The target was a bacterial protein of the GIY-YIG nuclease family. Its site combined a stretch of strand with neighbouring helices and loops, and the binder was an antibody Fv.

Target sequence: MRRHRYFVYILSNKYDTTLYIGFTNDLRRRLTEHREKLSEFSSKYRLTKLVYFEEHQYVLNARQRERTLKHWNREWKDKLVSDVNPDWRDLSDQIPLD

Starting Fv: VH: QVQLVQSGAEVKKPGSSVKVSCKASGYISIFDHVSWVRQAPGQGLEWMGRIYLMFGTTNYAQKFQGRVTITADKSTSTAYMELSSLRSEDTAVYYCARASVDLGSYETLQYWGQGTTVTVSS VL: QSVLTQPPSASGTPGQRVTISCSGSSSKVRGLSINWYQQLPGTAPKLLIYDNNKRPRGVPDRFSGSKSGTSASLAISGLQSEDEADYYCAAYDLYDSVYVFGGGIKLTVL

Predicted starting complex, target first:
Amino acid sequence: MRRHRYFVYILSNKYDTTLYIGFTNDLRRRLTEHREKLSEFSSKYRLTKLVYFEEHQYVLNARQRERTLKHWNREWKDKLVSDVNPDWRDLSDQIPLD
Amino acid sequence: QVQLVQSGAEVKKPGSSVKVSCKASGYISIFDHVSWVRQAPGQGLEWMGRIYLMFGTTNYAQKFQGRVTITADKSTSTAYMELSSLRSEDTAVYYCARASVDLGSYETLQYWGQGTTVTVSS
Amino acid sequence: QSVLTQPPSASGTPGQRVTISCSGSSSKVRGLSINWYQQLPGTAPKLLIYDNNKRPRGVPDRFSGSKSGTSASLAISGLQSEDEADYYCAAYDLYDSVYVFGGGIKLTVL
């Protein structure tokens, strides 16, 4: 059986003042949608920089993680991003292939 | 199940370095992190640092900053911990430990290696 | 930096319920998730409890965890001689980006 991949991710705007937490099974396509302003939320806040992502093998774990992260205060989200990505750079070039 | 297999015991002289390996078997998510934890004889557990496997980003406990280097080779599913400028108080069992994507918690250490004894004596 | 403090020892008799404590030294512990590890003599630690009260697969339900404010507890019901081990509470301190262990508690089964 083919292994499924699920992603929980964090986008920021250019100035890292607004964060968006999302869940997807296709991170590259979802980023394209955010960057083409297909998402109403992304268009409103220009949330296009991928500052964090993590992969999950099981959909229920990914959804639970997404809900948990959404309820974190901003300081905790900032620390999670900074622990992995201290320069808050765009991580789009590190999305695993297939 | 995931198994972590560490390199064998080492005897080292003060001032030298040691590099311990930790090879994982079974399924491993490269988005997890690998931590290194040591235990001196008769003492408790002491976290040394970790590496995020996908990003290569490391965090070190302040006590070990400047002496510890944690690396990983994704192609071989192997993490490494190198401790330099060894002293007799670095005599300990060194464990690698990995978080589990299965639990949905990257802040737990679910899988542990068997431990590597490092003895530092003159 | 003793963020988590444990008494050095505890004891119980077979069949009893024993409670092992872990105290946070600062109010930040209130927001952290507490994990518990068992270490049998001569072996690597084993995860017993994560996220305050959740059991990974394979851990018997006679092990239970709880947290109230900055204090956490591990309860072991139906104590068995095989439970004689060292027990550590632990947490990831997100503020300082370090994983912290309590000092460990040696449980003796009499």

All structures and outcomes described here were predicted computationally, not measured. Numbering runs sequentially along each chain; H: and L: mark the binder's heavy and light chains, and unprefixed residues belong to the target. Each variant was compared with its parent sequence, the best design at that point.

## Variant 1

H:Glu107Asp/L:Tyr95Phe changed a CDR-H3 glutamate that grazed Trp72 and a CDR-L3 tyrosine that lay against Glu75 and hydrogen-bonded to Trp76. The predicted effect was positive, and both swaps were kept. L:Phe95 packed against Glu75, Trp76 and Lys79, while H:Asp107 made no lasting contact. Nonpolar packing may suit Trp76 better than a hydroxyl, though neither swap was tested alone.

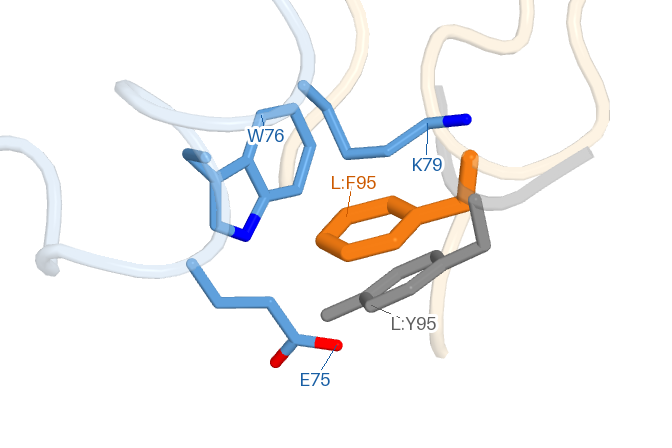
L:Tyr95Phe beside Glu75, Trp76 and Lys79, with the old side chain gray, the new one orange and target residues blue. Dashes in these pictures mark polar contacts in a single prediction; the text follows the consensus of the predictions, so the two can differ.

## Variant 2

H:Ser29Asn/H:Thr57Asp replaced a CDR-H1 serine brushing Glu55 and a CDR-H2 threonine that hydrogen-bonded to the Val84 backbone and touched Pro86. The pair was predicted to impair binding severely. No reliable pose emerged, so contacts could not explain the loss.

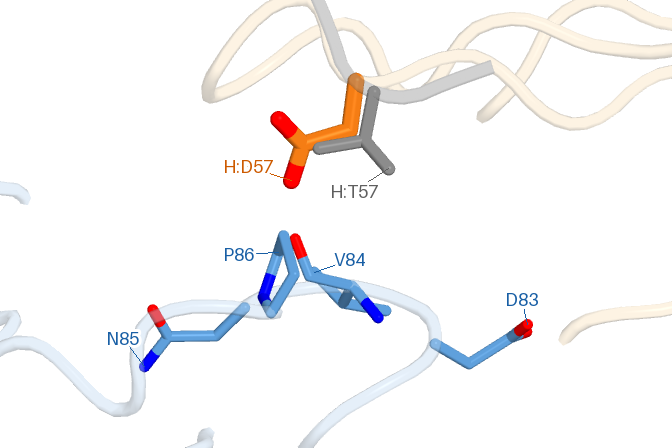
H:Thr57Asp, overlaid on the parent's pose, near Asp83, Val84, Asn85 and Pro86.

## Variant 3

In CDR-H1, H:Phe31Thr removed a ring resting on Phe53, Val84 and Leu91. The predicted effect was strongly positive, and this became the parent sequence. The threonine packed against Phe53 and Glu54 and hydrogen-bonded to the Glu55 backbone, while H:Ser29 settled against Glu55. A small, branched, polar residue probably fitted the strand more closely.

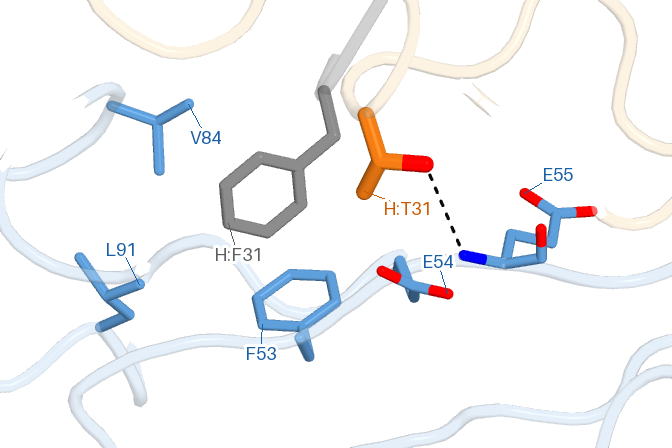
H:Phe31Thr among Phe53, Glu54, Glu55, Val84 and Leu91.

## Variant 4

Next door, H:Ile30Glu put a charge where isoleucine had skimmed Phe53 and Gln94. Predicted binding was essentially unchanged, and the parent stayed. The glutamate found no steady partner, suggesting that its charge remained in solvent.

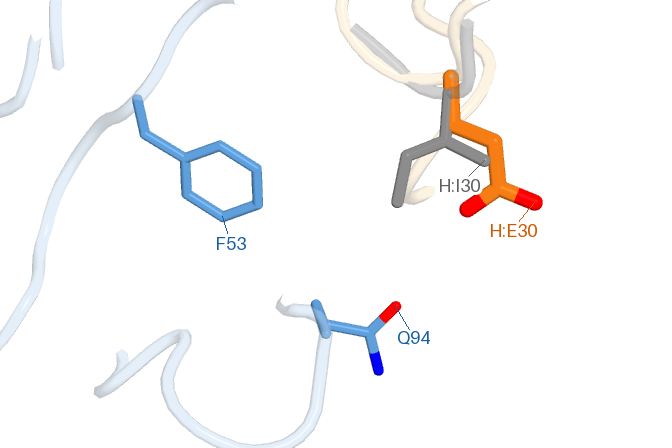
H:Ile30Glu near Phe53 and Gln94.

## Variant 5

H:Asn59Ser shortened a CDR-H2 residue in marginal contact with Asp83. The swap was predicted to impair binding. Serine held no stable contact, and H:Tyr106 traded Glu54 and the Glu55 backbone for Leu80, so the cost may have been indirect.

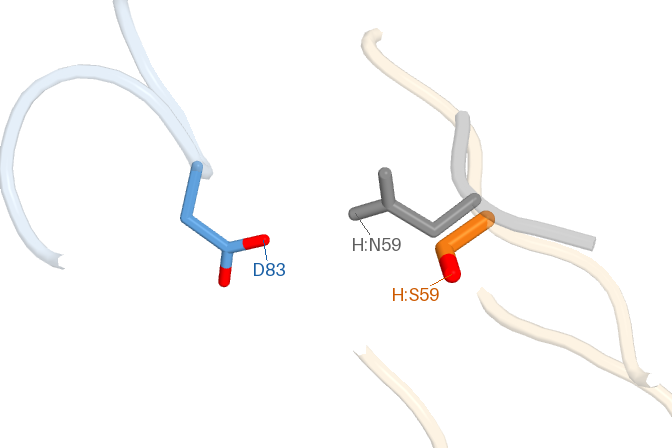
H:Asn59Ser beside Asp83.

## Variant 6

H:Gly104Asn added a side chain where CDR-H3 passed lightly over His56 and Asn61. The predicted effect was negative. Although asparagine packed against Asn61 and hydrogen-bonded to Gln64, the loop may have needed glycine's backbone freedom more.

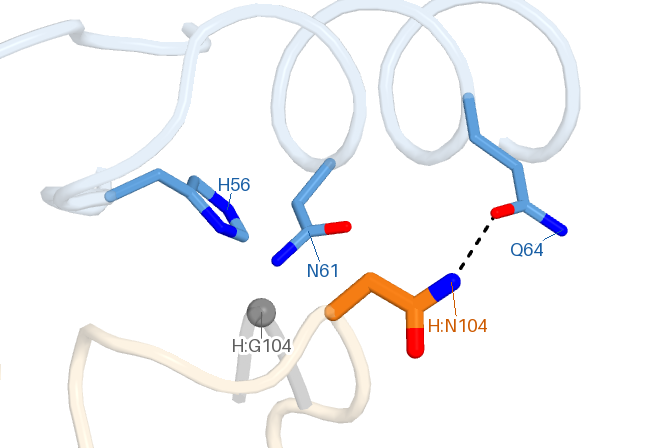
H:Gly104Asn with His56, Asn61 and Gln64.

## Variant 7

H:Ile30Ser shrank the isoleucine at the fringe of Phe53 and Gln94. This was predicted to impair binding. Serine only grazed Phe53 and Glu55, and H:Met54 lost Phe53 and Leu91, although H:Phe55 gained packing. Since glutamate was tolerated, side-chain bulk here may help position neighbouring residues.

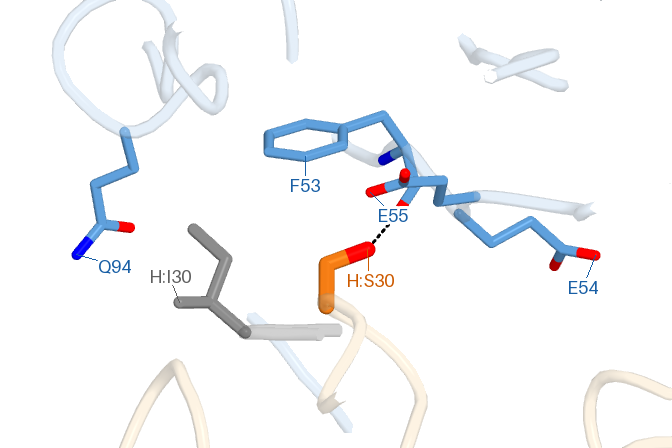
H:Ile30Ser near Phe53, Glu54, Glu55 and Gln94.

## Variant 8

H:Ser29Phe/H:Thr31Asn replaced two hydrogen-bond partners of Glu55, the threonine also touching Phe53 and Glu54. Together they had a negative predicted effect. The phenylalanine lay against Glu55 and Gln57, the asparagine bonded to the Phe53 backbone, and H:Met54 lost its packing. The altered hydrogen bonds may have shifted the binder along the strand.

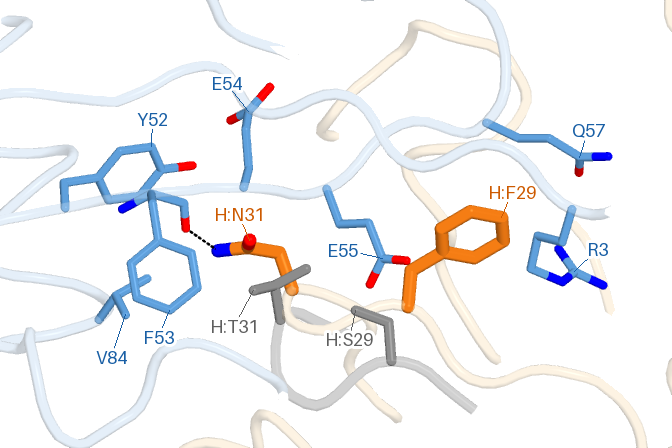
H:Ser29Phe/H:Thr31Asn along Phe53, Glu54, Glu55 and Gln57.

## Variant 9

H:Thr31Asn alone replaced the threonine bonded to the Glu55 backbone. The predicted effect was strongly negative. Asparagine bonded instead to the target's Tyr52 and the Phe53 backbone, while H:Tyr27 and H:Ser29 lost hydrogen bonds to Arg5 and Glu55, respectively. Threonine's shape apparently mattered beyond its polarity, and H:Phe29 may have cushioned the previous variant.

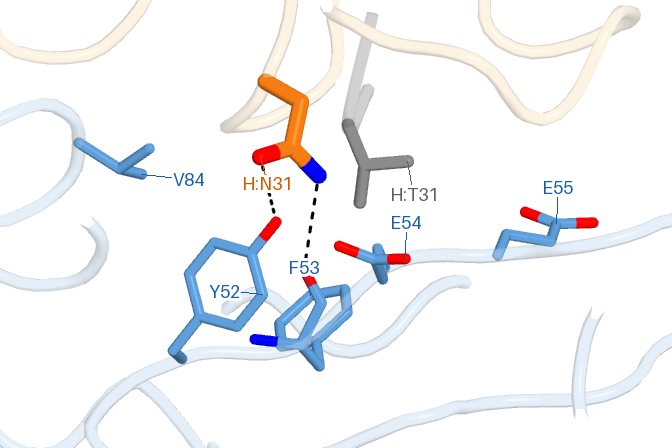
H:Thr31Asn beside the target's Tyr52, Phe53, Glu54 and Glu55.

## Variant 10

H:Tyr27His changed a CDR-H1 ring that packed against Arg3 and Glu55 and hydrogen-bonded to Arg5 and Glu55. It was predicted to impair binding greatly. Histidine kept Arg3 and the Glu55 bond but lost Arg5 and the Glu55 packing, probably for lack of reach.

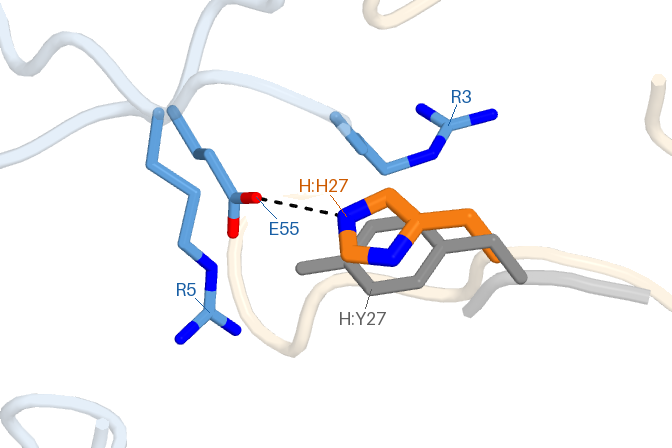
H:Tyr27His with Arg3, Arg5 and Glu55.

## Variant 11

In CDR-L3, L:Leu94Asp replaced a leucine nestled among Trp72, Trp76, Lys79, Leu80 and Asp83. A large negative effect was predicted, and the complex could not be modelled with confidence. A carboxylate would plausibly be costly to bury against this largely hydrophobic patch, especially beside Asp83.

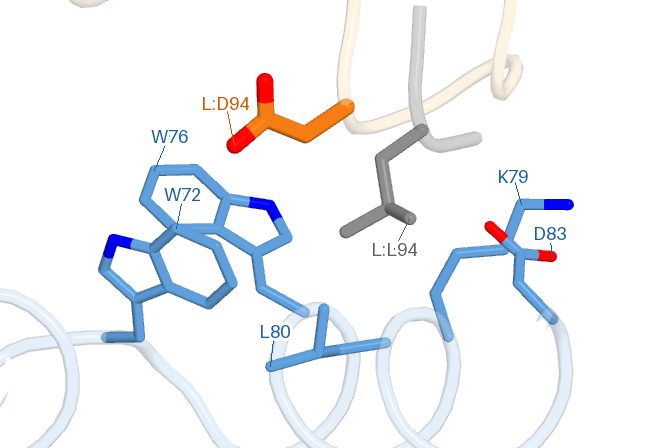
L:Leu94Asp with Trp72, Trp76, Lys79, Leu80 and Asp83.

## Variant 12

H:Gly104Leu put a hydrophobic side chain at the glycine skirting His56 and Asn61. The swap was predicted to impair binding. Leucine reached Arg65, but H:Tyr106 lost its bond to the Glu55 backbone. With polar and nonpolar replacements both disfavoured, size or loop conformation seemed the likely constraint.

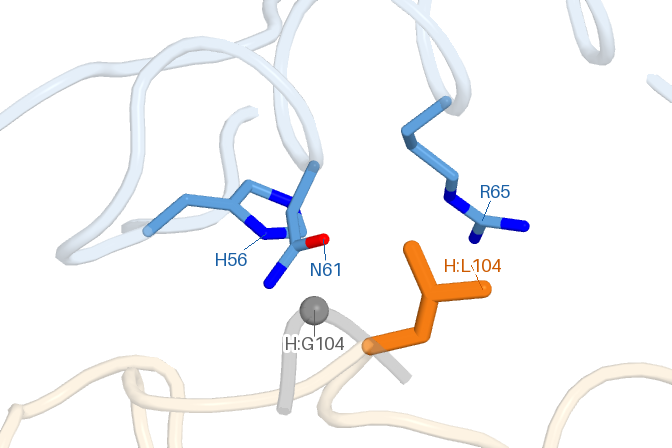
H:Gly104Leu near His56, Asn61 and Arg65.

## Variant 13

H:Phe55Leu trimmed a CDR-H2 residue lying against Asn85, Leu91 and Gln94. It was predicted to improve binding and was carried forward. Leucine touched the same residues, so the contacts left the gain unexplained; perhaps the smaller hydrophobe fitted with less strain.

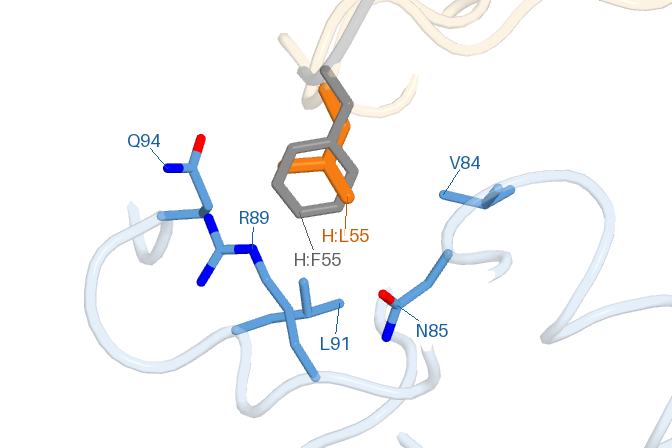
H:Phe55Leu beside Asn85, Leu91 and Gln94.

## Variant 14

H:Asp102Glu/L:Ser97Ile altered a CDR-H3 aspartate resting on Gln57 and Tyr58 and a CDR-L3 serine hydrogen-bonded to Lys79 and Asp83. The predicted effect was about neutral, and neither swap was kept. Glutamate preserved the aspartate's contacts, including its backbone bond to Asn61. Isoleucine packed against Asp83, possibly offsetting the lost hydrogen bonds.

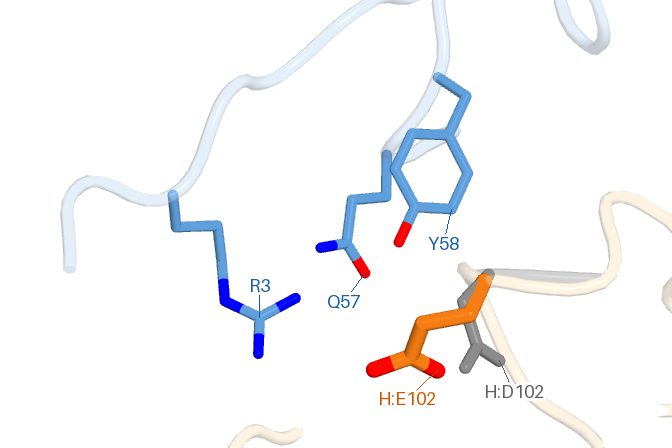
H:Asp102Glu with Arg3, Gln57 and Tyr58.

## Variant 15

H:Met54Phe/H:Thr57Phe brought two rings into CDR-H2, where methionine touched Phe53, Leu91 and Gln94 and threonine met Val84 and Pro86. The predicted effect was negative. H:Phe54 had no persistent contact, and H:Phe57 touched Val84 without the threonine's bond to its backbone. Either loss could have been responsible.

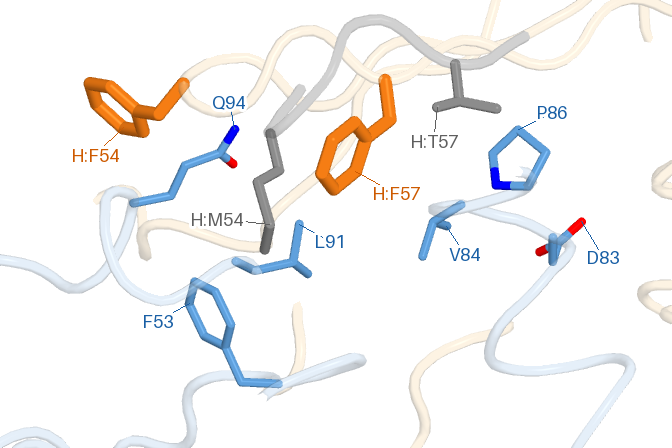
H:Met54Phe/H:Thr57Phe among Phe53, Val84, Pro86, Leu91 and Gln94.

## Variant 16

H:Met54Tyr/H:Asn59Lys replaced the methionine spanning Phe53, Leu91 and Gln94 and the asparagine grazing Asp83. The combination was predicted to impair binding sharply. Lysine formed a salt bridge with Asp83, but tyrosine retained only Gln94, and H:Val101 lost its backbone bond with Gln57. A rigid ring may fit poorly where methionine can bend, although neither swap was isolated.

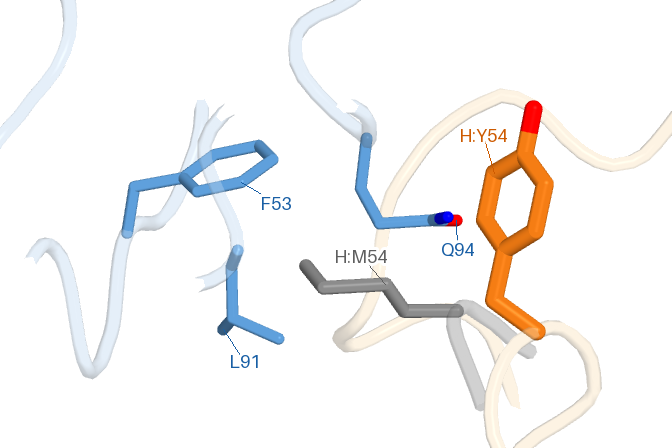
H:Met54Tyr near Phe53, Leu91 and Gln94.

## The resulting design

Variant 13 was the best overall, carrying H:Phe31Thr/H:Phe55Leu/H:Glu107Asp/L:Tyr95Phe, and was predicted to bind far better than the start.

Final Fv: VH: QVQLVQSGAEVKKPGSSVKVSCKASGYISITDHVSWVRQAPGQGLEWMGRIYLMLGTTNYAQKFQGRVTITADKSTSTAYMELSSLRSEDTAVYYCARASVDLGSYDTLQYWGQGTTVTVSS VL: QSVLTQPPSASGTPGQRVTISCSGSSSKVRGLSINWYQQLPGTAPKLLIYDNNKRPRGVPDRFSGSKSGTSASLAISGLQSEDEADYYCAAYDLFDSVYVFGGGIKLTVL

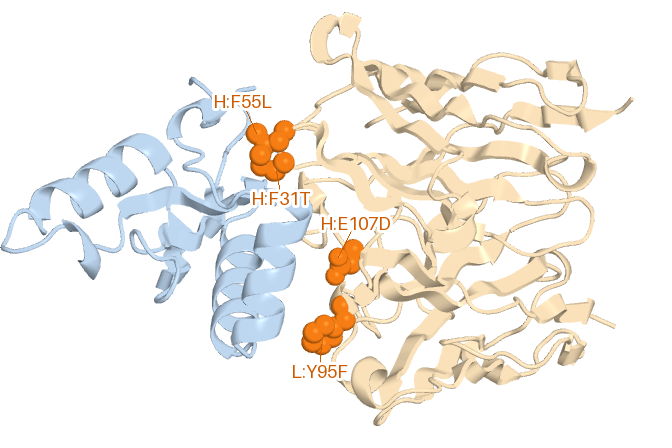
The whole final complex, with the target pale blue, the binder pale orange and side chains that differ from the start as orange spheres.

## What the target wanted

The predictions favoured a hydrogen-bond network around Glu55, supplied by H:Tyr27, H:Ser29, H:Thr31 and H:Tyr106. Tyrosine at H:27 and compact threonine at H:31 had the clearest support. Beside that network, they favoured aliphatic H:Met54 and H:Leu55 against Leu91 and Gln94, with H:Thr57 bonding to the Val84 backbone. Around Trp76 they favoured hydrophobic L:Leu94 and L:Phe95, while L:Tyr92 and L:Ser97 supplied polar contacts to Asp83.

The changes to avoid were an acid at L:94, phenylalanine or asparagine at H:31, histidine at H:27, added bulk at H:Gly104, serine at H:30 or H:59 and, less certainly, rings at H:54. In these models, a new hydrogen bond or salt bridge often failed to make up for disturbing the existing fit.